Side-chain substitutions in a minibinder for a DUF2642 domain-containing protein

The target is a DUF2642 domain-containing protein: MYQQHPSQVSPAQINPSQVQTVSLVDPYVVEALRRLIGCYVCFETTRGRIVGTIIDVKPDHVLLQTHKHQVCVRIAEIVWTMPL

The minibinder starts from this sequence: SNASAGKFNVIYDEKEGKLTIFATFASKKDAERFKEALEKASSNIEAKVKLGKPGSLRTIKEAFEFGLKRSKESEAYLNNVRLAIKAVEELIAQ

Predicted starting complex, target first:
Amino acid sequence: MYQQHPSQVSPAQINPSQVQTVSLVDPYVVEALRRLIGCYVCFETTRGRIVGTIIDVKPDHVLLQTHKHQVCVRIAEIVWTMPL
Amino acid sequence: SNASAGKFNVIYDEKEGKLTIFATFASKKDAERFKEALEKASSNIEAKVKLGKPGSLRTIKEAFEFGLKRSKESEAYLNNVRLAIKAVEELIAQ
């Protein structure tokens, strides 16, 4: 008689990146931001205010063109977005 | 205040001069109060509300005020932003 014990790891300890991807992605916010691609906006973030043009929106971040740089802004850090 | 970080966006509908506000609230009651107050302020304001991690009304007002000061959008859009500010001020006063 042969037995396999598949795992000693509980489901609560599964891959954090899988949990983060599912739990941190808000399709509502991502869709709203995607409608603003090409628009000049202000982001209020947990680290301060940043202004620029939205170049692209991914599930977890926004690519923003400022005067000097292209900046990756994590969506989880965005407090509000206001088109200018 | 105890306001947690929240998310909202404003989308101008050029075709009809419509201001669309996306906002997240912790409760259905708060979401419905916000939607009713904003849409009552103008027929050209639409509030699309969802349950989730909320922002504060003061933070939403700050976003509108920043946009009003800096935006190069049409006067119709800016007037709807002014009406939205007034509606939010009334909600805060409650």

All structures and effects here are computed predictions, and none has been checked by experiment.

What happens when the starting binder takes two loop substitutions, Lys7Gln and Glu73Lys? The predicted gain is large. Lys7 hydrogen bonds to the backbone of target Ile75, whereas Gln7 lies against target Val79 and pairs backbones with it, while binder Gly6 pairs with target Ile78. Lys73 rests on target Pro83 and Leu84, where Glu73 only grazes Leu84. Longer strand pairing and a positive charge near the target's C-terminus may both contribute. This mutant becomes the parent sequence, the base for further substitutions.

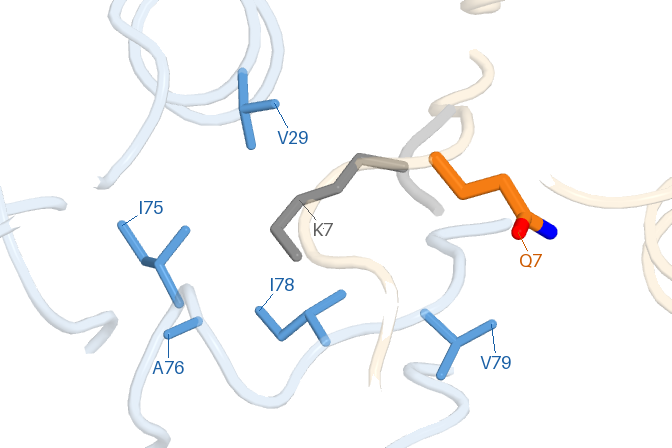
Lys7Gln near target Val29, Ile75, Ala76, Ile78 and Val79, with the old side chain gray, the new one orange and target residues blue. Here and below, any dashes link polar atoms that lie close in one sampled model; a bond that most other predictions lack is treated as absent in the text.

How does the binder fare with Phe8Trp in strand 1, Phe22Thr in strand 2 and Tyr77Gln in helix 3? By the model, it is far less likely to bind. In the parent sequence, Phe8 meets target Trp80, Phe22 sits by target Ala32, and Tyr77 touches target Pro83 and hydrogen bonds to its backbone. The mutant cannot be placed reliably, so crowding at position 8 and the loss of two aromatic rings are only possible causes.

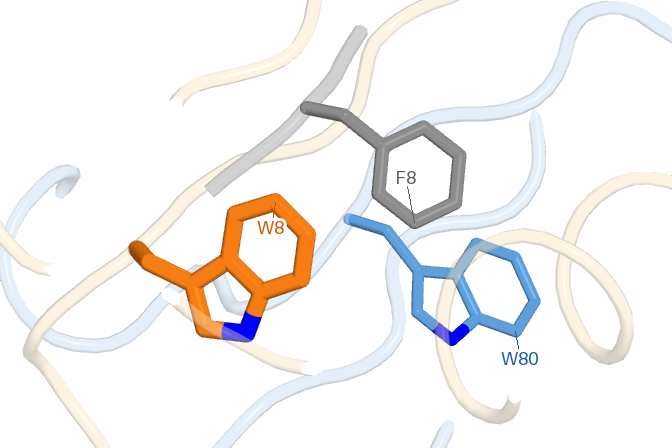
Phe8Trp beside target Trp80, with the mutant laid onto the earlier design's pose.

What about Phe8Leu and Asn9Ile, neighbors in strand 1? Together they are predicted to boost binding greatly. Leu8 still touches target Trp80 and bonds to the backbones of both target Val79 and Thr81. Ile9 gives up the asparagine's hydrogen bond to Thr81 but reaches beyond target Ala32 and Thr81 to Val29 and Leu33. That largely nonpolar patch plausibly prefers a hydrocarbon to an amide, though neither substitution is tested alone. Both join the parent sequence.

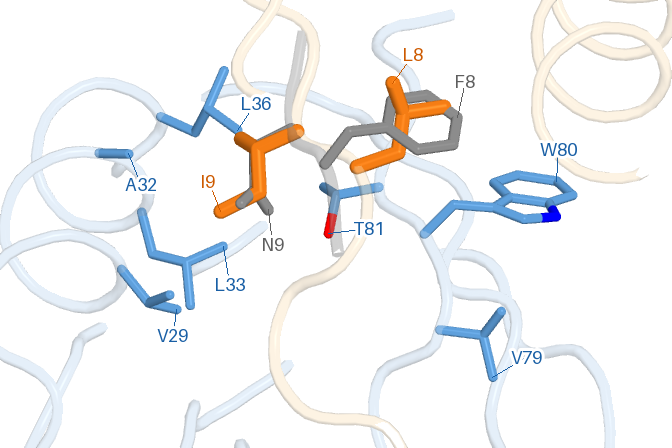
Asn9Ile and Phe8Leu among target Val29, Ala32, Leu33, Val79, Trp80 and Thr81.

What do Thr59Leu and Gly67Phe do in helix 2? They are expected to hurt badly. Thr59 lies at the fringe of target Val79 and Trp80, and Gly67 at the fringe of target Met82 and Leu84. Light contact need not mean spare room, and larger side chains may keep this helix from settling, but the model offers no dependable arrangement to confirm that.

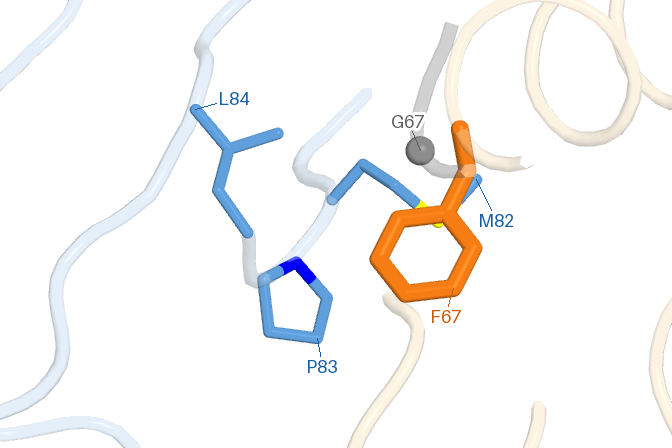
Gly67Phe near target Met82, Pro83 and Leu84.

Does it matter if Lys50Phe in strand 3, Ser71Ala in a loop and Tyr77Phe in helix 3 remove three polar groups? Predicted binding hardly changes. Phe50 stays against target Tyr28 without the salt bridge to target Asp26, and positions 71 and 77 lose their hydrogen bonds to the backbones of target Leu84 and Pro83. Binder Lys73 picks up a bond to the Leu84 backbone, which may partly compensate. The parent sequence is retained.

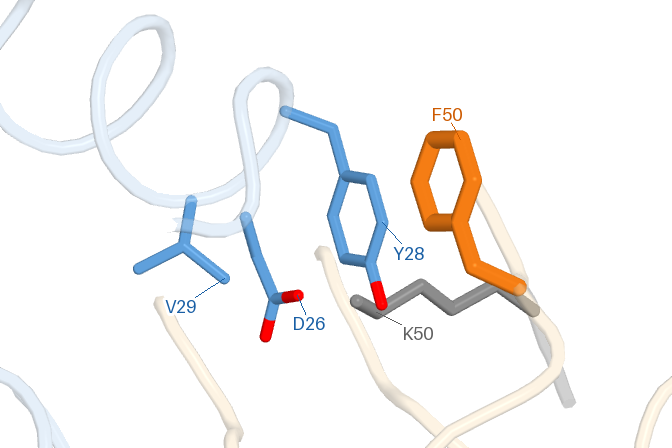
Lys50Phe beside target Asp26, Tyr28 and Val29.

What follows from pairing Leu8Tyr with Phe66Leu in helix 2? The predicted effect is negative. Tyr8 only brushes target Val79, losing the leucine's backbone bonds and its contact with target Trp80. Phe66 spans target Cys42, Arg49, Trp80 and Leu84, while the smaller Leu66 reaches just Cys42 and Trp80. Either the looser strand or the reduced coverage could be responsible.

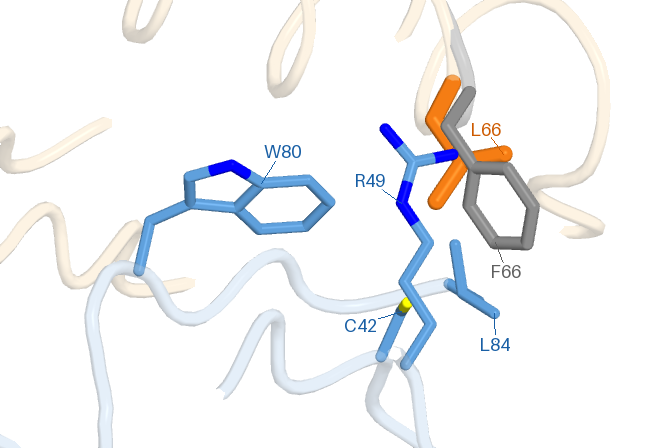
Phe66Leu with target Cys42, Arg49, Trp80 and Leu84.

And if Val10Leu in strand 1 comes with Phe66Asp? The predicted loss is severe, and the model finds no convincing complex. Val10 normally pairs with the backbone of target Thr81 and fits against target Met82 and Pro83. Aspartate at 66 might seem a partner for target Arg49, but it replaces a broad ring with a small charged group beside mostly nonpolar residues, which is probably costly.

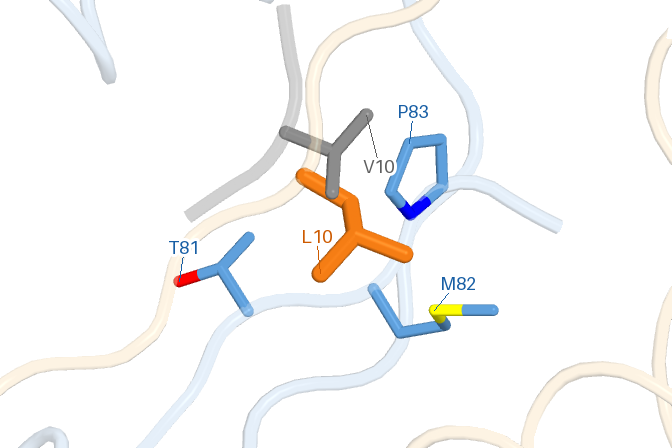
Val10Leu near target Thr81, Met82 and Pro83.

How does helix 2 respond to Ala63Leu and Arg70Glu? The pair is predicted to diminish binding sharply. Leu63 adds target Met82 to the alanine's contact with target Trp80, but binder Phe66 loses its own contact with Trp80. Position 70 only skims target Leu84 with either residue. The leucine may displace a more useful neighbor, although the charge reversal could also matter.

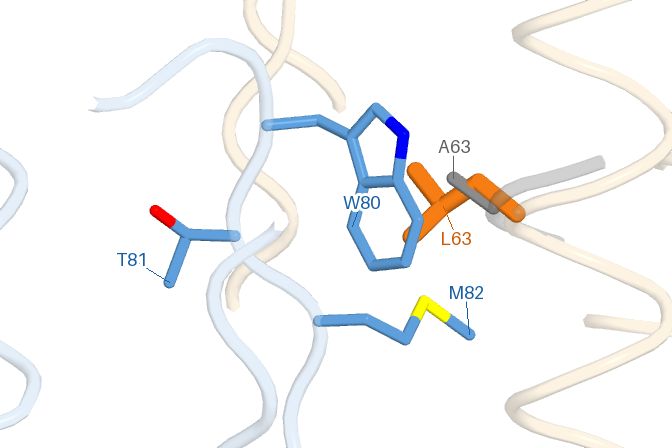
Ala63Leu beside target Trp80, Thr81 and Met82.

What comes of Ala3Ser in the N-terminal loop, combined with Val10Leu and Lys50Phe? This mutant is less likely to bind, by the model. Ser3 scarcely reaches target Ala76, and Phe50 again forfeits the salt bridge. Leu10 keeps the valine's partners, yet binder Phe66 leaves target Leu84, binder Val81 leaves target Met82, and binder Tyr77 loses its bond to target Pro83. Since Lys50Phe is tolerated in another combination, extra bulk at position 10 is the likelier cause.

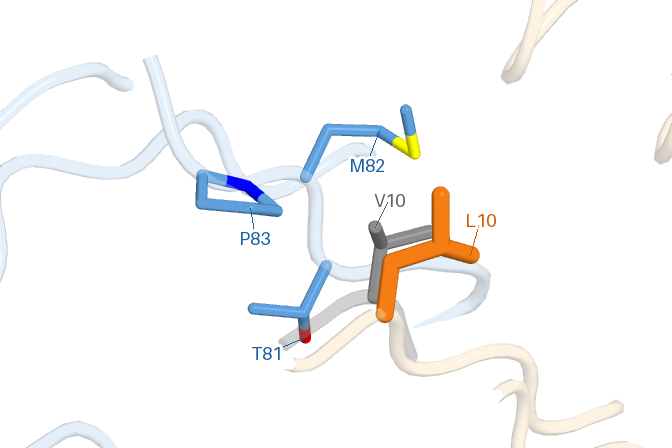
Val10Leu with target Thr81, Met82 and Pro83.

What is the effect of two phenylalanines, from Leu8Phe in strand 1 and Val81Phe in helix 3? The predicted effect is strongly negative. Both positions keep their contacts, with Phe81 still on target Met82. However, binder Phe64 comes away from Met82, and binder Lys73 and Tyr77 no longer nestle against target Pro83. This suggests that the ring at 81 props the surrounding surfaces apart.

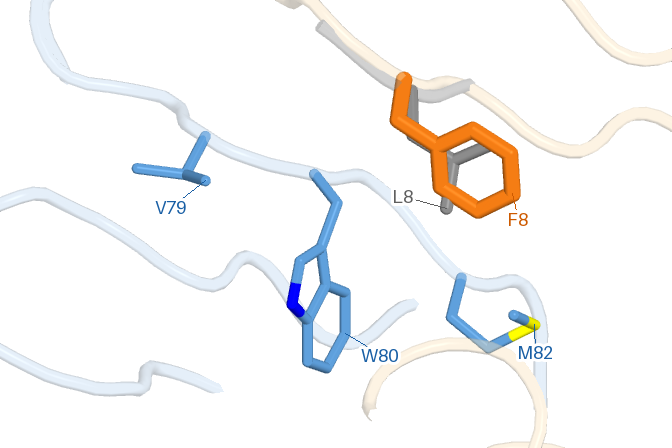
Leu8Phe near target Val79, Trp80 and Met82.

Suppose the binder gains one lysine and loses another, through Leu8Lys and Lys73Ile? A large loss is predicted, and the binder shifts on the target. Lys8 abandons the backbone pairing and target Trp80, merely grazing target Ile78 and Val79. Ile73 makes no lasting contact where the lysine meets target Pro83 and Leu84, and binder Ser71 also lets go of Leu84. Burying a charge at position 8 is probably unfavorable, but both ends of the interface suffer.

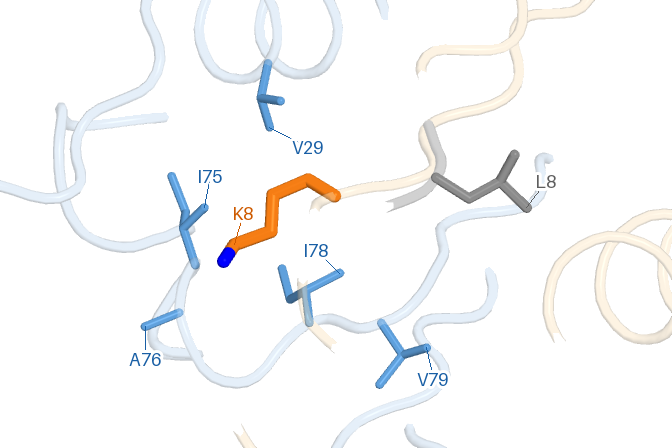
Leu8Lys near target Val29, Ile75, Ala76, Ile78 and Val79, with the old binder laid onto the new pose.

Where do Lys50Arg in strand 3, Gly55Ile in a loop and Arg70Asn in helix 2 lead? They are expected to help. Arg50 preserves the salt bridge to target Asp26 and the contact with target Tyr28, and Asn70 remains marginal to target Leu84. Ile55 reaches target Trp80, where glycine has no steady contact, while binder Ser71 loses its hydrogen bond to Leu84. Extra nonpolar cover for the tryptophan is a plausible explanation, though it is not isolated. All three enter the parent sequence.

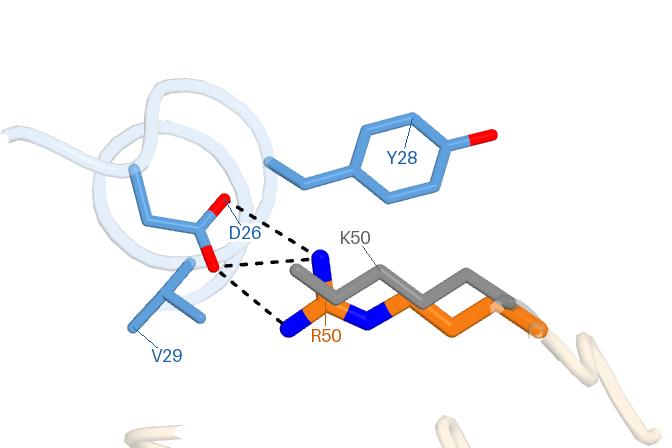
Lys50Arg beside target Asp26, Tyr28 and Val29.

How about Gly6Ile and Ser71Trp in loops, with Tyr12Met in strand 1? By the model, binding becomes much less likely. Ile6 meets target Val29, Leu33, Ile75 and Ile78 but loses the glycine's backbone bond to Ile78. Met12 engages target Pro83 more fully, and Trp71 stays on target Leu84. Meanwhile binder Ile55, Phe64 and Lys73 separate from target Trp80, Met82 and Pro83, respectively, so the local additions appear to spoil the wider fit.

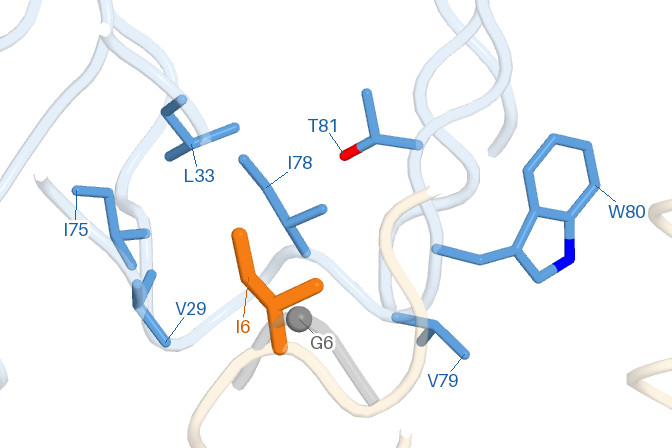
Gly6Ile among target Val29, Leu33, Ile75 and Ile78 through Thr81.

What if Leu8Tyr and Val10Thr bring hydroxyl groups to strand 1? They are predicted to diminish binding. Thr10, similar in shape to valine, keeps the same contacts. Tyr8 holds its backbone bonds but loses target Trp80, as does binder Ile55, and binder Gly6 and Gln7 unpair from target Ile78 and Val79. In both mutants carrying it, Tyr8 misses Trp80, suggesting that tyrosine fits poorly here.

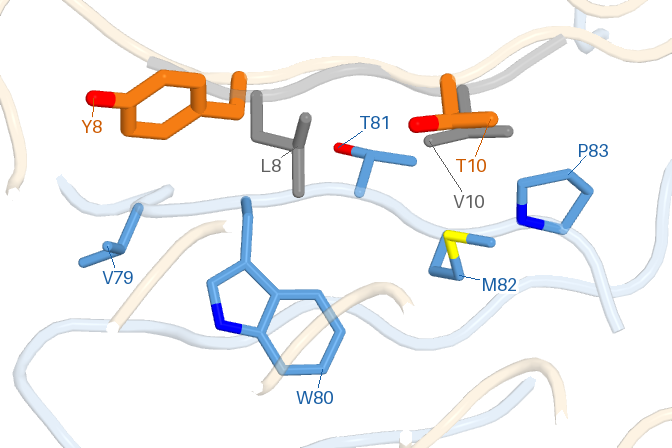
Leu8Tyr and Val10Thr along target Val79 through Pro83.

How does Leu8Phe behave alongside Phe22Tyr? The predicted effect is about neutral. Tyr22 keeps target Ala32, adds target Tyr28 and hydrogen bonds to target Arg35. Phe8 still meets target Trp80, but it and binder Gln7 lose their backbone bonds to target Val79, while binder Ile9 and Ile55 leave target Val29 and Trp80, respectively. Gains and losses may cancel, and the parent sequence stands.

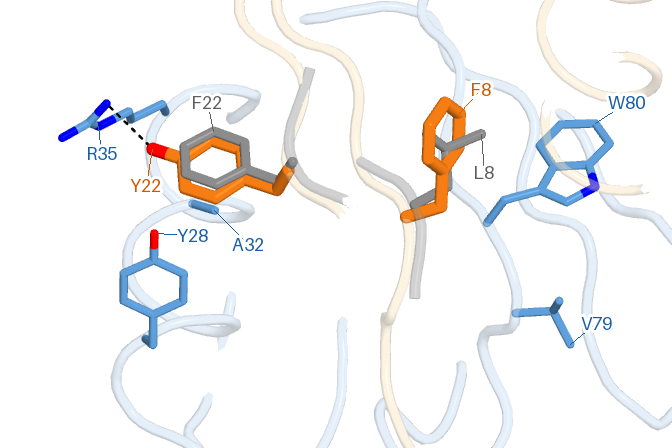
Leu8Phe and Phe22Tyr with target Tyr28, Ala32, Arg35, Val79 and Trp80.

What results from trimming strand 1 with Ile11Val and Tyr12Phe? Expected binding stays much the same. Val11 loses target Ala32 but retains target Arg35 and Leu36, Phe12 gives up a faint contact with target Pro83, and binder Val81 leaves target Met82. These contacts seem dispensable in this setting, but neither substitution is carried forward.

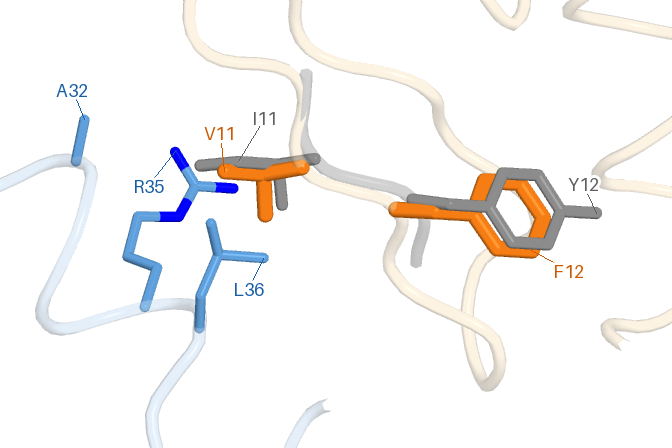
Ile11Val and Tyr12Phe with target Ala32, Arg35 and Leu36.

The best design overall carries Lys7Gln, Phe8Leu, Asn9Ile, Lys50Arg, Gly55Ile, Arg70Asn and Glu73Lys. Its interface is modelled with confidence, and it is predicted to be far more likely to bind than the start.

Its sequence is: SNASAGQLIVIYDEKEGKLTIFATFASKKDAERFKEALEKASSNIEAKVRLGKPISLRTIKEAFEFGLKNSKKSEAYLNNVRLAIKAVEELIAQ

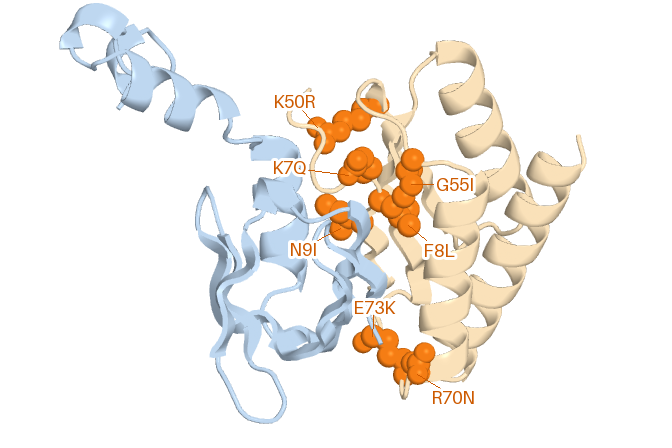
The whole final complex, with the target pale blue, the binder pale orange and side chains that differ from the start as orange spheres.

Against this target, the predictions favor a binder whose residues 6 to 10 pair backbones with target Ile78, Val79 and Thr81. The preferred run is glycine, glutamine, leucine, isoleucine and valine, with Leu8 on target Trp80, Ile9 against target Val29, Ala32 and Leu33, and a compact Val10 by target Met82 and Pro83. Binder position 11 accepts isoleucine or valine, and position 22 phenylalanine or tyrosine.

Around that strand, they favor nonpolar cover for target Trp80 from binder Ile55, a small Ala63 and a broad Phe66, and for target Met82 from binder Phe64 and Val81. Binder Lys73 and Tyr77 suit the target's C-terminal end, and Arg50 complements target Asp26, though neither that salt bridge nor the tyrosine hydroxyl appears essential. Because substitutions come in groups, the cautions are inferences: avoid lysine or tyrosine at binder position 8, a smaller or charged residue at 66, and added bulk at 6, 10, 63, 67 or 81. In these predictions, a new contact seldom pays if it disturbs the strand pairing or the fit around target Trp80 and Met82.